# Substitutions in a minibinder against a MerR-type domain

The target is an HTH merR-type domain-containing protein from Cyanophyceae.

Target sequence: MLQVGEVSRKLGLNPQTLYFYERIGLIPSPLRTEAGYRLFSQEDVDRLAFITQTKAMGLSLDDIREILAAKDGKFPACQAVHDSLLKKARMIEETIQQLQILHDELLPLIDHCRQHIECQDCPNSQESCADTDDPRHGFHQSCSAWQGRTEMSSEIKQ

Starting binder sequence: SKEEREEVFLRFLERSKQKQIAEYRRILREGPGSRRAKRRLRQIRRLLRLMEELKAKFLEYVIN

Modelled complex:
């Protein structure tokens, strides 16, 4: 275990550079003594050596971050995008569930309306003037309120 | 997986290497005769050598 001064001398790094790498998450926060001094493990030193030498080879800090993320089993290049897409996917699933509830509430109304179509005097004023169990297949015609809805939906499909 | 870590490291190393080679070729085209240009060419050759010398060490580090 090495303190900042020893690591700085060993690797030729300014202590402020070490603090910066910690701050931006390029290295994990090191252990500390009871007095609060940073203690760097051999793993920490090896990681800092890798960062320093690959930077000298011309890799950017972003390049080095991606390499280390792969080593750590993390995928930070897509993390923010991944989290945003997951959030959107959950919102879409919630919307689908609400639409499914509404659809399921409509099916009995459609079926009730279809039964009244068999009577000449259709009780179309009931909100249950619904066709069979699936509105994509079933409602139309005999209740004049339904004709316009069928024609409208066909245009929206590809 | 170790193969994925290897691929990531090698991809970025090769990209950096190609940048250095492109810079080397650019200096040759623009006139390598100045003292500054000669110093830069030597520096690039040294970096390319260092990349090759440390490649195996850092590959082992990344996959483990």
């Amino acid at each position: 275990m090495l303190q900042v001064g020893e690591v700085s001398r060993k690797l030729g790094l300014n202590p402020q550079t070490l603090y910066f790498y910690e701050r931006i998450g390029l290295i994990p926060s090191p252990l500390r003594t009871e007095a609060g001094y940073r203690l760097f493990s051999q793993e920490d030193v090896d990681r800092l050596a890798f960062i320093t030498q690959t930077k000298a080879m011309g890799l950017s800090l972003d390049d080095i971050r991606e390499i280390l993320a792969a080593k750590d089993g993390k995928f930070p290049a897509c993390q923010a995008v991944h989290d945003s897409l997951l959030k959107k996917a959950r919102m879409i699933e919630e919307t689908i569930q609400q639409l499914q509830i509404l659809h399921d509430e409509l099916l009995p109304l459609i079926d009730h309306c279809r039964q009244h179509i068999e009577c000449q005097d259709c009780p179309n004023s009931q909100e249950s003037c619904a066709d069979t169990d699936d509105p994509r297949h079933g409602f139309h015609q005999s209740c004049s309120a339904w004709q316009g809805r069928t024609e409208m939906s066909s245009e929206i499909k590809q | 997986s170790k193969e994925e870590r290897e691929e990531v490291f090698l991809r970025f190393l090769e990209r950096s290497k190609q940048k250095q080679i492109a810079e080397y070729r650019r200096i040759l085209r623009e006139g390598p005769g100045s003292r500054r240009a000669k110093r830069r060419l030597r520096q690039i050759r040294r970096l390319l050598r260092l990349m090759e010398e440390l490649k195996a060490k850092f590959l082992e580090y990344v996959i483990n």

All structures and binding outcomes here come from computation, not measurement.

## Trial 1: p.Val8Ile

The starting design is the parent, meaning the best design so far. What happens when its Val8, in helix 1, becomes isoleucine?

Prediction: The variant ranks about the same, so the parent stays. Val8 rests against target Ile67 and Ala70, whereas isoleucine holds only the Ile67 contact. The extra methylene group seems to fit without adding anything useful.

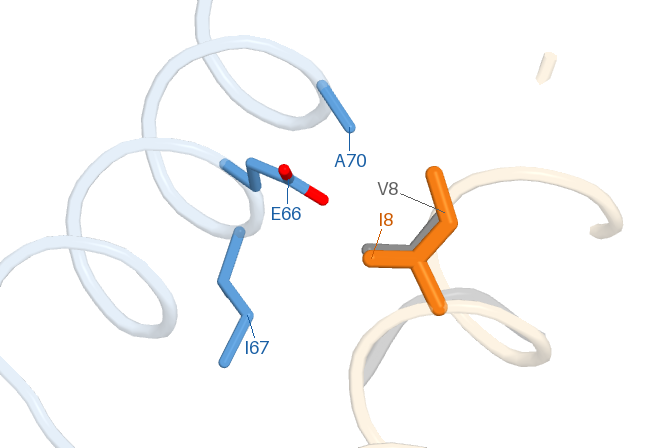
Binder p.Val8Ile, with the old side chain gray, the new one orange, and target Glu66, Ile67 and Ala70 blue. Each close-up shows one of several predicted models, with close polar atoms joined by dashes; only those that persist from model to model count as bonds in the text.

## Trial 2: p.Val8His + p.Phe58Val

How does the binder fare with histidine at position 8 and valine at position 58, in helix 2?

Prediction: It ranks worse, and both substitutions are dropped. In the parent, Val8 meets target Ile67 and Ala70, while Phe58 covers target Phe50, Gln53, Thr54 and Met57. The variant cannot be placed reliably. Valine may be too small to replace the ring, or histidine too polar for its neighbours.

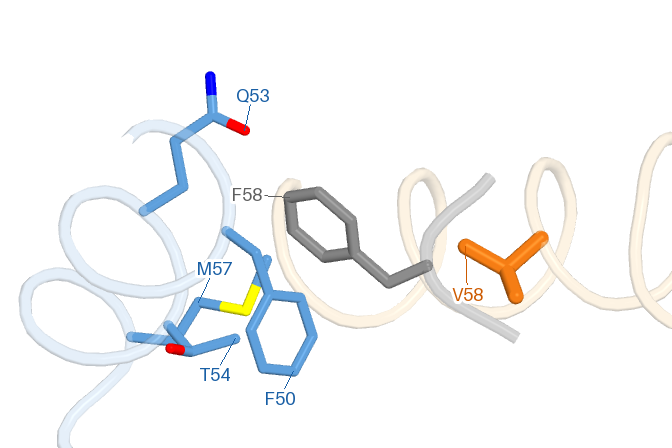
Binder p.Phe58Val, overlaid on the parent's pose, with target Phe50, Gln53, Thr54 and Met57.

## Trial 3: p.Leu54Glu + p.Phe58Tyr

What follows from making helix 2 more polar, with glutamate at 54 and tyrosine at 58?

Prediction: Predicted binding is weaker, so the parent stands. Both original side chains touch target Met57, and the variant has no dependable bound structure. Burying a carboxylate or hydroxyl beside methionine could cost favorable interactions with water, though neither substitution is tested alone.

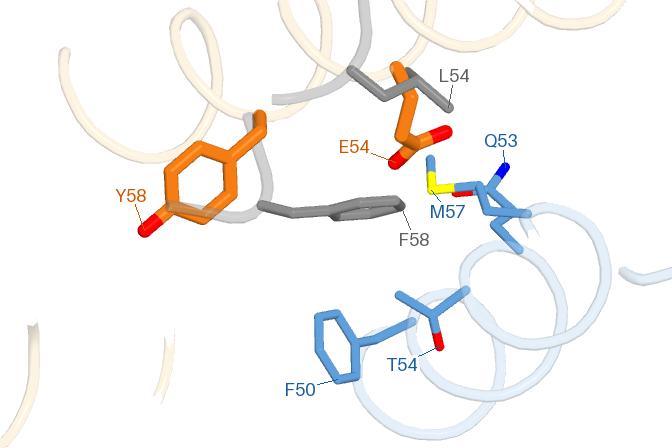
Binder p.Leu54Glu + p.Phe58Tyr on the parent's pose, with target Phe50, Gln53, Thr54 and Met57.

## Trial 4: p.Tyr61Ile

Near the end of helix 2, what is the effect of exchanging Tyr61 for isoleucine?

Prediction: The exchange is expected to hurt and is not kept. Tyr61 lies against target Asp46, Arg47, Phe50 and Lys71, with a backbone hydrogen bond to that lysine. Isoleucine's contacts are uncertain, but a short, branched side chain probably cannot span the same surface, however hydrophobic it is.

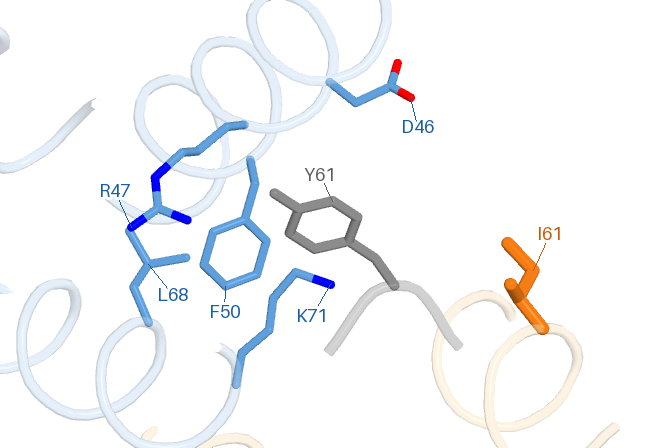
Binder p.Tyr61Ile on the parent's pose, with target Asp46, Arg47, Phe50, Leu68 and Lys71.

## Trial 5: p.Val62Trp

How does the neighbouring binder position, Val62, respond to tryptophan?

Prediction: The design is less likely to bind, by the model, and valine stays. Val62 nestles against target Phe50 and Ile67. No clear binding arrangement emerges with tryptophan, which suggests that this hydrophobic spot lacks room for an indole ring.

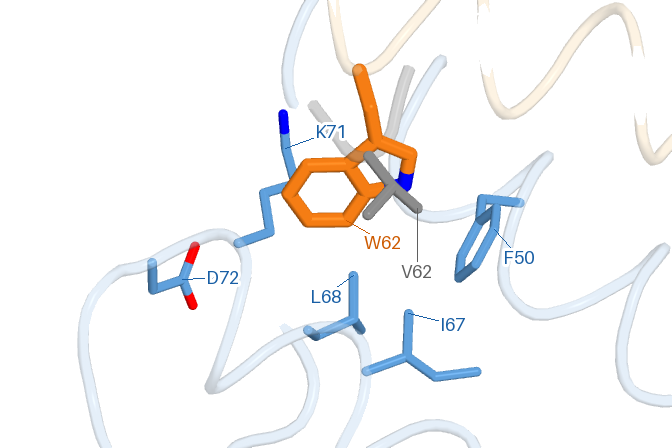
Binder p.Val62Trp on the parent's pose, with target Phe50, Ile67, Leu68, Lys71 and Asp72.

## Trial 6: p.Phe58Thr + p.Val62Trp

What if tryptophan at binder position 62 comes with a smaller residue, threonine, one turn away at 58?

Prediction: This pair ranks worse than the parent and is discarded. Phe58 and Val62 share target Phe50 as a partner, and the model cannot settle where their replacements sit. Shrinking one evidently does not compensate for enlarging the other, perhaps because it also sacrifices aromatic packing.

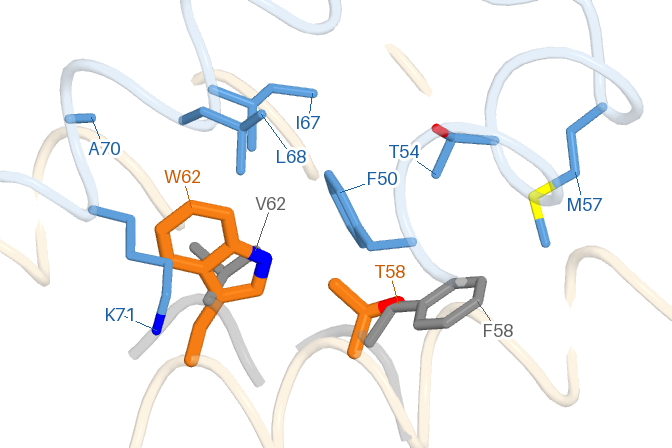
Binder p.Phe58Thr + p.Val62Trp on the parent's pose, with target residues including Phe50, Thr54, Met57 and Ile67.

## Trial 7: p.Arg15Lys

Does it matter whether arginine or lysine supplies the positive charge at position 15 in helix 1?

Prediction: Predicted binding is essentially unchanged, and arginine remains. Arg15 only grazes target Asp63, while lysine forms a salt bridge with it. Water competes for charged groups, which may explain why the new pairing brings no clear gain.

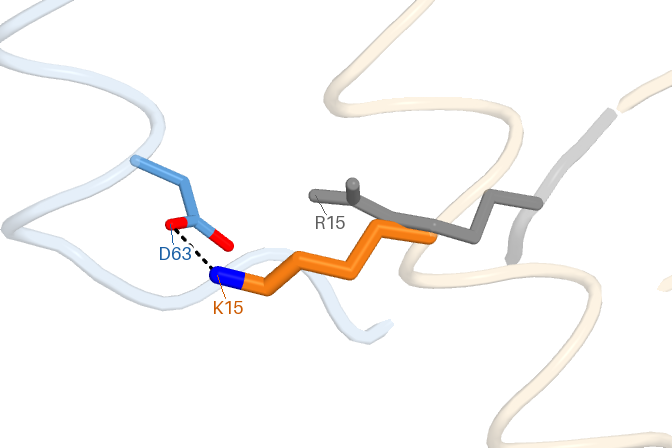
Binder p.Arg15Lys with target Asp63.

## Trial 8: p.Leu50Glu

What does a negative charge do in place of Leu50, in helix 2?

Prediction: The variant ranks roughly level with the parent, which is retained. Leucine leans on target Met57, whereas glutamate hardly reaches it. This contact appears dispensable, possibly because other helix 2 residues also cover the methionine.

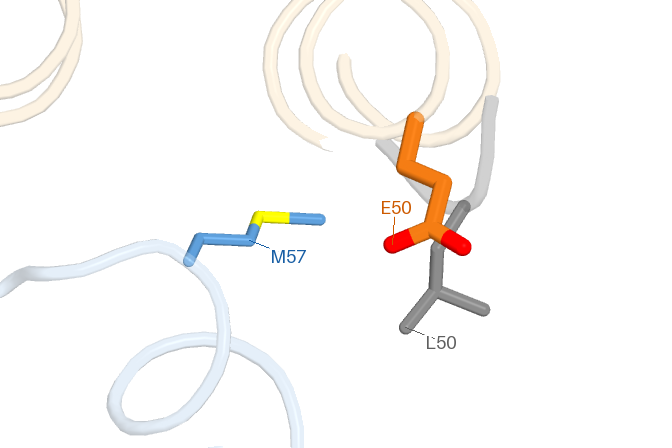
Binder p.Leu50Glu with target Met57.

## Trial 9: p.Arg5Pro

Early in helix 1, what comes of replacing Arg5 with proline?

Prediction: The variant is predicted to bind worse and is set aside. Arg5 lies along target Ala70 and Lys71, and with proline the binder's placement becomes doubtful. Proline lacks both arginine's reach and a backbone amide hydrogen, so lost packing or a disturbed helix could be responsible.

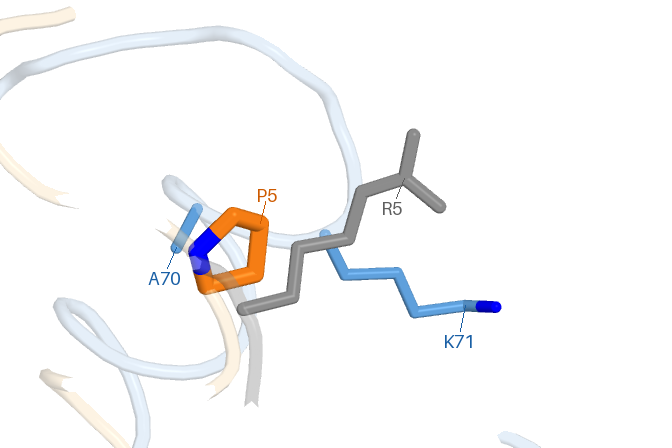
Binder p.Arg5Pro on the parent's pose, with target Ala70 and Lys71.

## Trial 10: p.Ser16Glu + p.Tyr61Gln

How do glutamate at 16, in helix 1, and glutamine at 61 perform together?

Prediction: They are expected to hurt, and neither is carried forward. The parent's Ser16 touches target Leu59, and its Tyr61 spans the patch around target Phe50. The new contacts are unresolved. A charge beside leucine and the loss of a ring are both plausible causes.

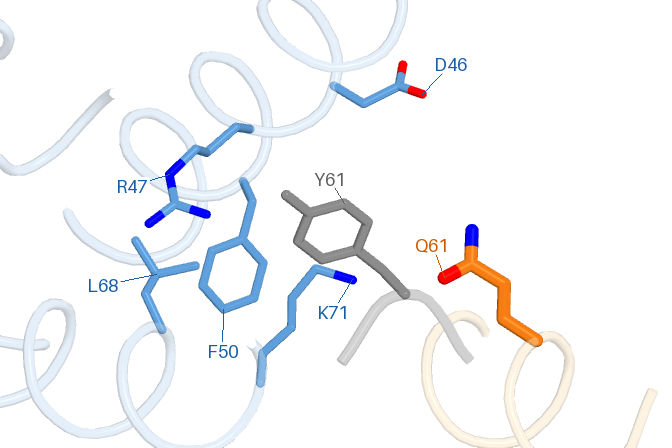
Binder p.Tyr61Gln on the parent's pose, with target Asp46, Arg47, Phe50, Leu68 and Lys71.

## Trial 11: p.Ser16Lys

What happens when binder Ser16 alone changes, this time to lysine?

Prediction: The design ranks worse, so serine stays. Its contact with target Leu59 gives way to a complex too uncertain to interpret. Both long, charged replacements tried here appear in poorer variants, hinting that the position prefers something small and neutral.

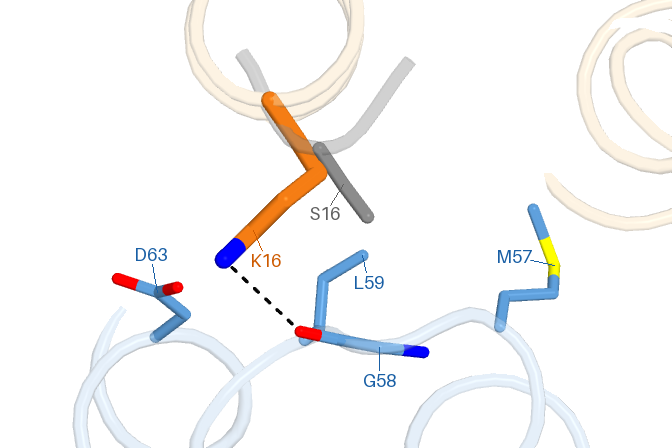
Binder p.Ser16Lys with target Met57, Gly58, Leu59 and Asp63.

## Trial 12: p.Gln20Trp

Further along helix 1, how does tryptophan compare with Gln20?

Prediction: By the model, binding is less likely, and the parent is unchanged. Gln20 has no consistent target partner, and the variant has no trustworthy placement, so contacts do not explain the result. The bulky ring might obstruct the target's approach.

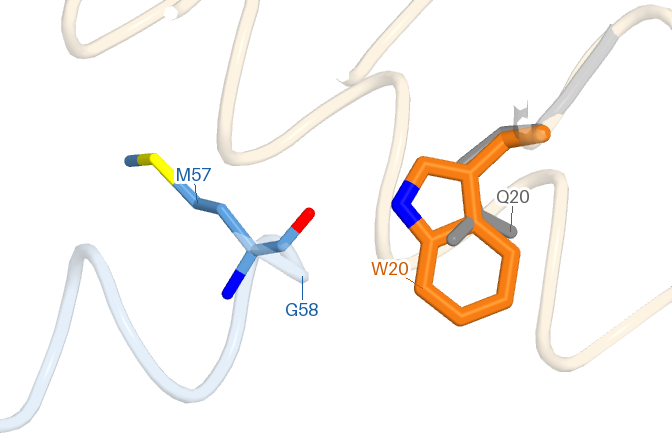
Binder p.Gln20Trp on the parent's pose, with target Met57 and Gly58.

## Trial 13: p.Tyr61Asp

What is the outcome of putting aspartate at binder position 61?

Prediction: Predicted binding weakens, and tyrosine is retained. Target Arg47 and Lys71 might look like partners for an acid, but the model finds no convincing arrangement. As with isoleucine and glutamine, losing the broad ring is a likely cost, and target Asp46 may also repel the new charge.

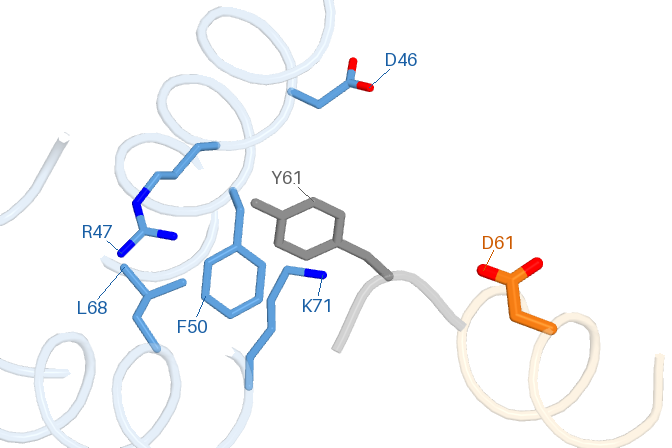
Binder p.Tyr61Asp on the parent's pose, with target Asp46, Arg47, Phe50, Leu68 and Lys71.

## Trial 14: p.Phe12Val + p.Tyr61Trp

What results from shrinking Phe12 to valine in helix 1 while enlarging Tyr61 to tryptophan?

Prediction: The design is predicted to bind far better and becomes the parent. Val12 keeps phenylalanine's contacts with target Asp63, Glu66 and Ile67. Trp61 preserves those of tyrosine, including the backbone hydrogen bond to target Lys71, and also reaches target Leu68.

Contacts shift elsewhere too. Binder Arg11 and Arg15 gain salt bridges to target Glu66, binder Val8 trades target Ile67 for Glu66, and binder Phe9 loses target Phe50. The larger ring may fill its site more completely, while the smaller valine may let helix 1 settle against Glu66. Neither substitution is tested alone, so the gain belongs to the pair.

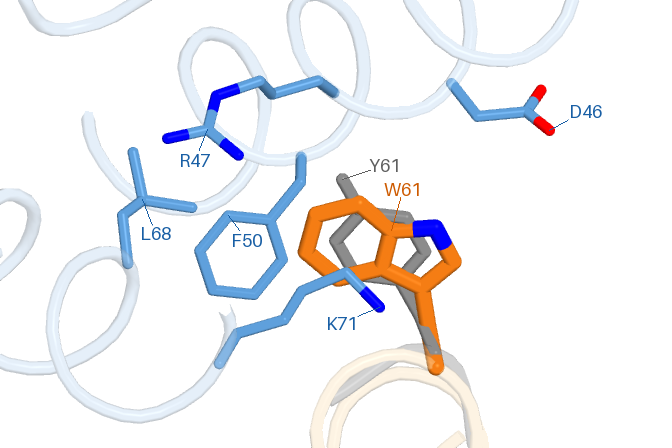
Binder p.Tyr61Trp with target Asp46, Arg47, Phe50, Leu68 and Lys71.

## Trial 15: p.Asn64Phe

In the loop at the binder's C terminus, what does phenylalanine do in place of Asn64?

Prediction: It ranks worse than the new parent and is dropped. Either residue merely brushes target Lys71, so the contacts offer no explanation. One possibility is that the ring adds exposed hydrophobic surface with nothing to cover it.

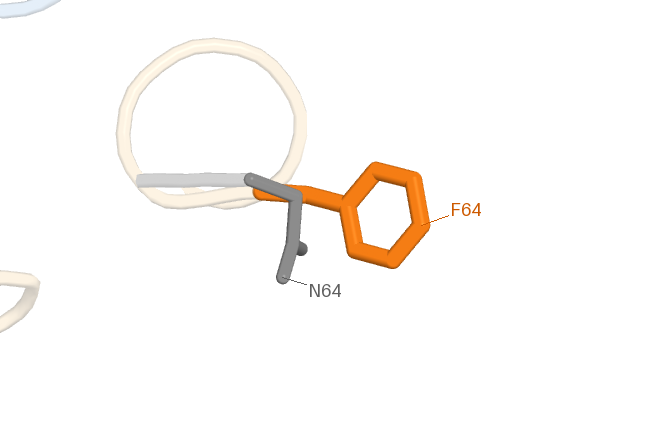
Binder p.Asn64Phe, with no target residue near enough to be drawn.

## Trial 16: p.Glu4Ala

How does trimming Glu4 to alanine, near the start of helix 1, affect the design?

Prediction: The substitution is expected to help, and it joins the parent. Both residues contact Phe75 in a target loop, so no new partner accounts for the gain. A methyl group may simply suit that aromatic neighbour better than a carboxylate does.

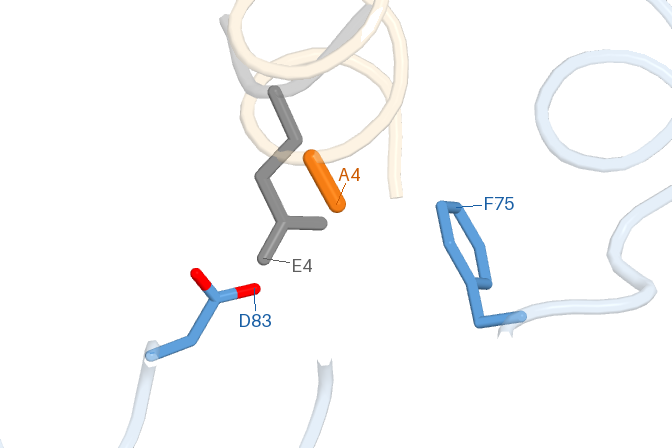
Binder p.Glu4Ala with target Phe75 and Asp83.

## Trial 17: p.Lys57Glu + p.Trp61Asp

What happens when helix 2 takes acidic residues at both 57 and 61?

Prediction: Predicted binding is far weaker, and the parent stands. Binder Lys57 only skims target Gln53, whereas Trp61 engages target Asp46, Arg47, Phe50, Leu68 and Lys71. The variant's bound position is unclear. Losing the ring probably matters, given trial 13, but the charge reversal at 57 may contribute.

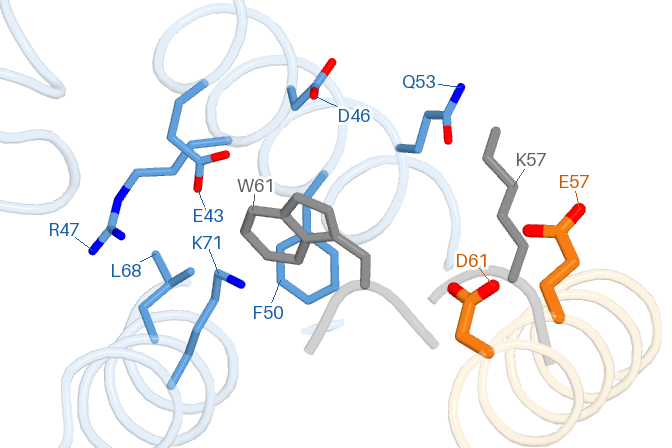
Binder p.Lys57Glu + p.Trp61Asp on the parent's pose, with target residues including Asp46, Arg47, Phe50, Gln53 and Lys71.

## Trial 18: p.Leu47Asn

In helix 2, how does polar asparagine compare with Leu47?

Prediction: The variant ranks better and becomes the parent. Like leucine, Asn47 sits against target Met57, but it adds a hydrogen bond to that residue's backbone. Binder Gln20 now bonds to the same backbone, while binder Leu54 loses its contact with Met57. Satisfying exposed backbone groups where a target helix ends plausibly outweighs the lost packing.

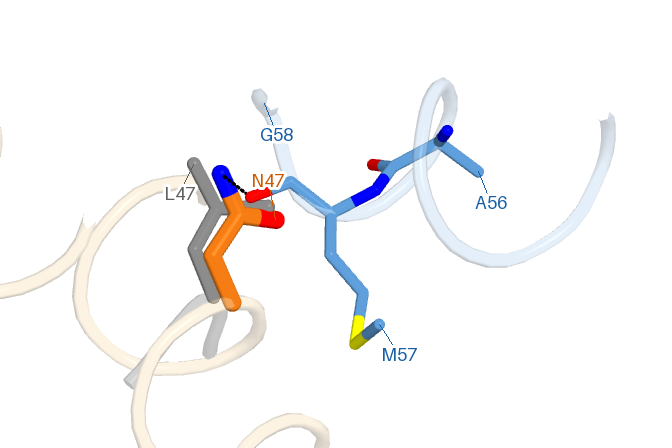
Binder p.Leu47Asn with target Ala56, Met57 and Gly58.

## The design with p.Glu4Ala + p.Phe12Val + p.Leu47Asn + p.Tyr61Trp

The parent from trial 18 is the best design overall. It ranks far better than the start, and its interface is modelled with confidence.

Final binder sequence: SKEAREEVFLRVLERSKQKQIAEYRRILREGPGSRRAKRRLRQIRRNLRLMEELKAKFLEWVIN

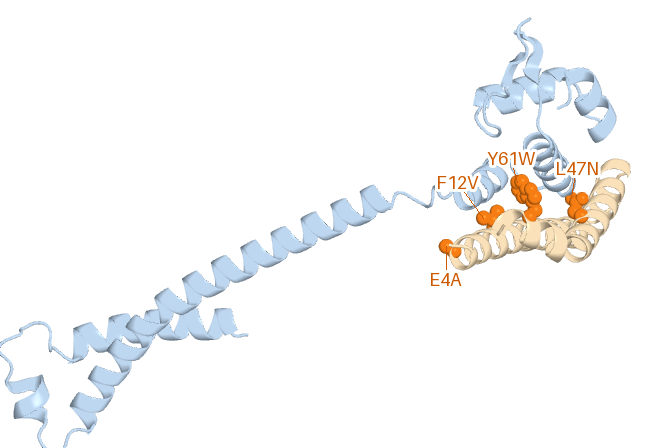
The whole final complex, with the target pale blue, the binder pale orange, and side chains that differ from the start as orange spheres.

## What this target wants from a binder

On binder helix 2, the predictions favor hydrophobic packing around target Phe50. Position 61 needs a large aromatic side chain, with tryptophan also reaching target Leu68. Phenylalanine at 58 links target Phe50 to Met57, although it is only ever replaced alongside another substitution, and compact valine at 62 fits against target Phe50 and Ile67. Around target Met57, mixed chemistry is favored: binder Leu50 and Met51 supply packing, while the amides Asn47 and Gln20 bond to its backbone.

On helix 1, the best-ranked design presents small side chains: Ala4 to target Phe75, Val8 and Val12 to the target helix running from Asp63 to Ala70, and Ser16 to target Leu59. Binder Arg5 and Phe9 rest on target Lys71 and Ile67, respectively. Binder Arg11 and Arg15 pair with target Glu66, and Arg15 also with target Asp63.

The predictions argue against non-aromatic residues at binder position 61, tryptophan at 20 or 62, long charged side chains at 16, proline at 5 and phenylalanine at 64.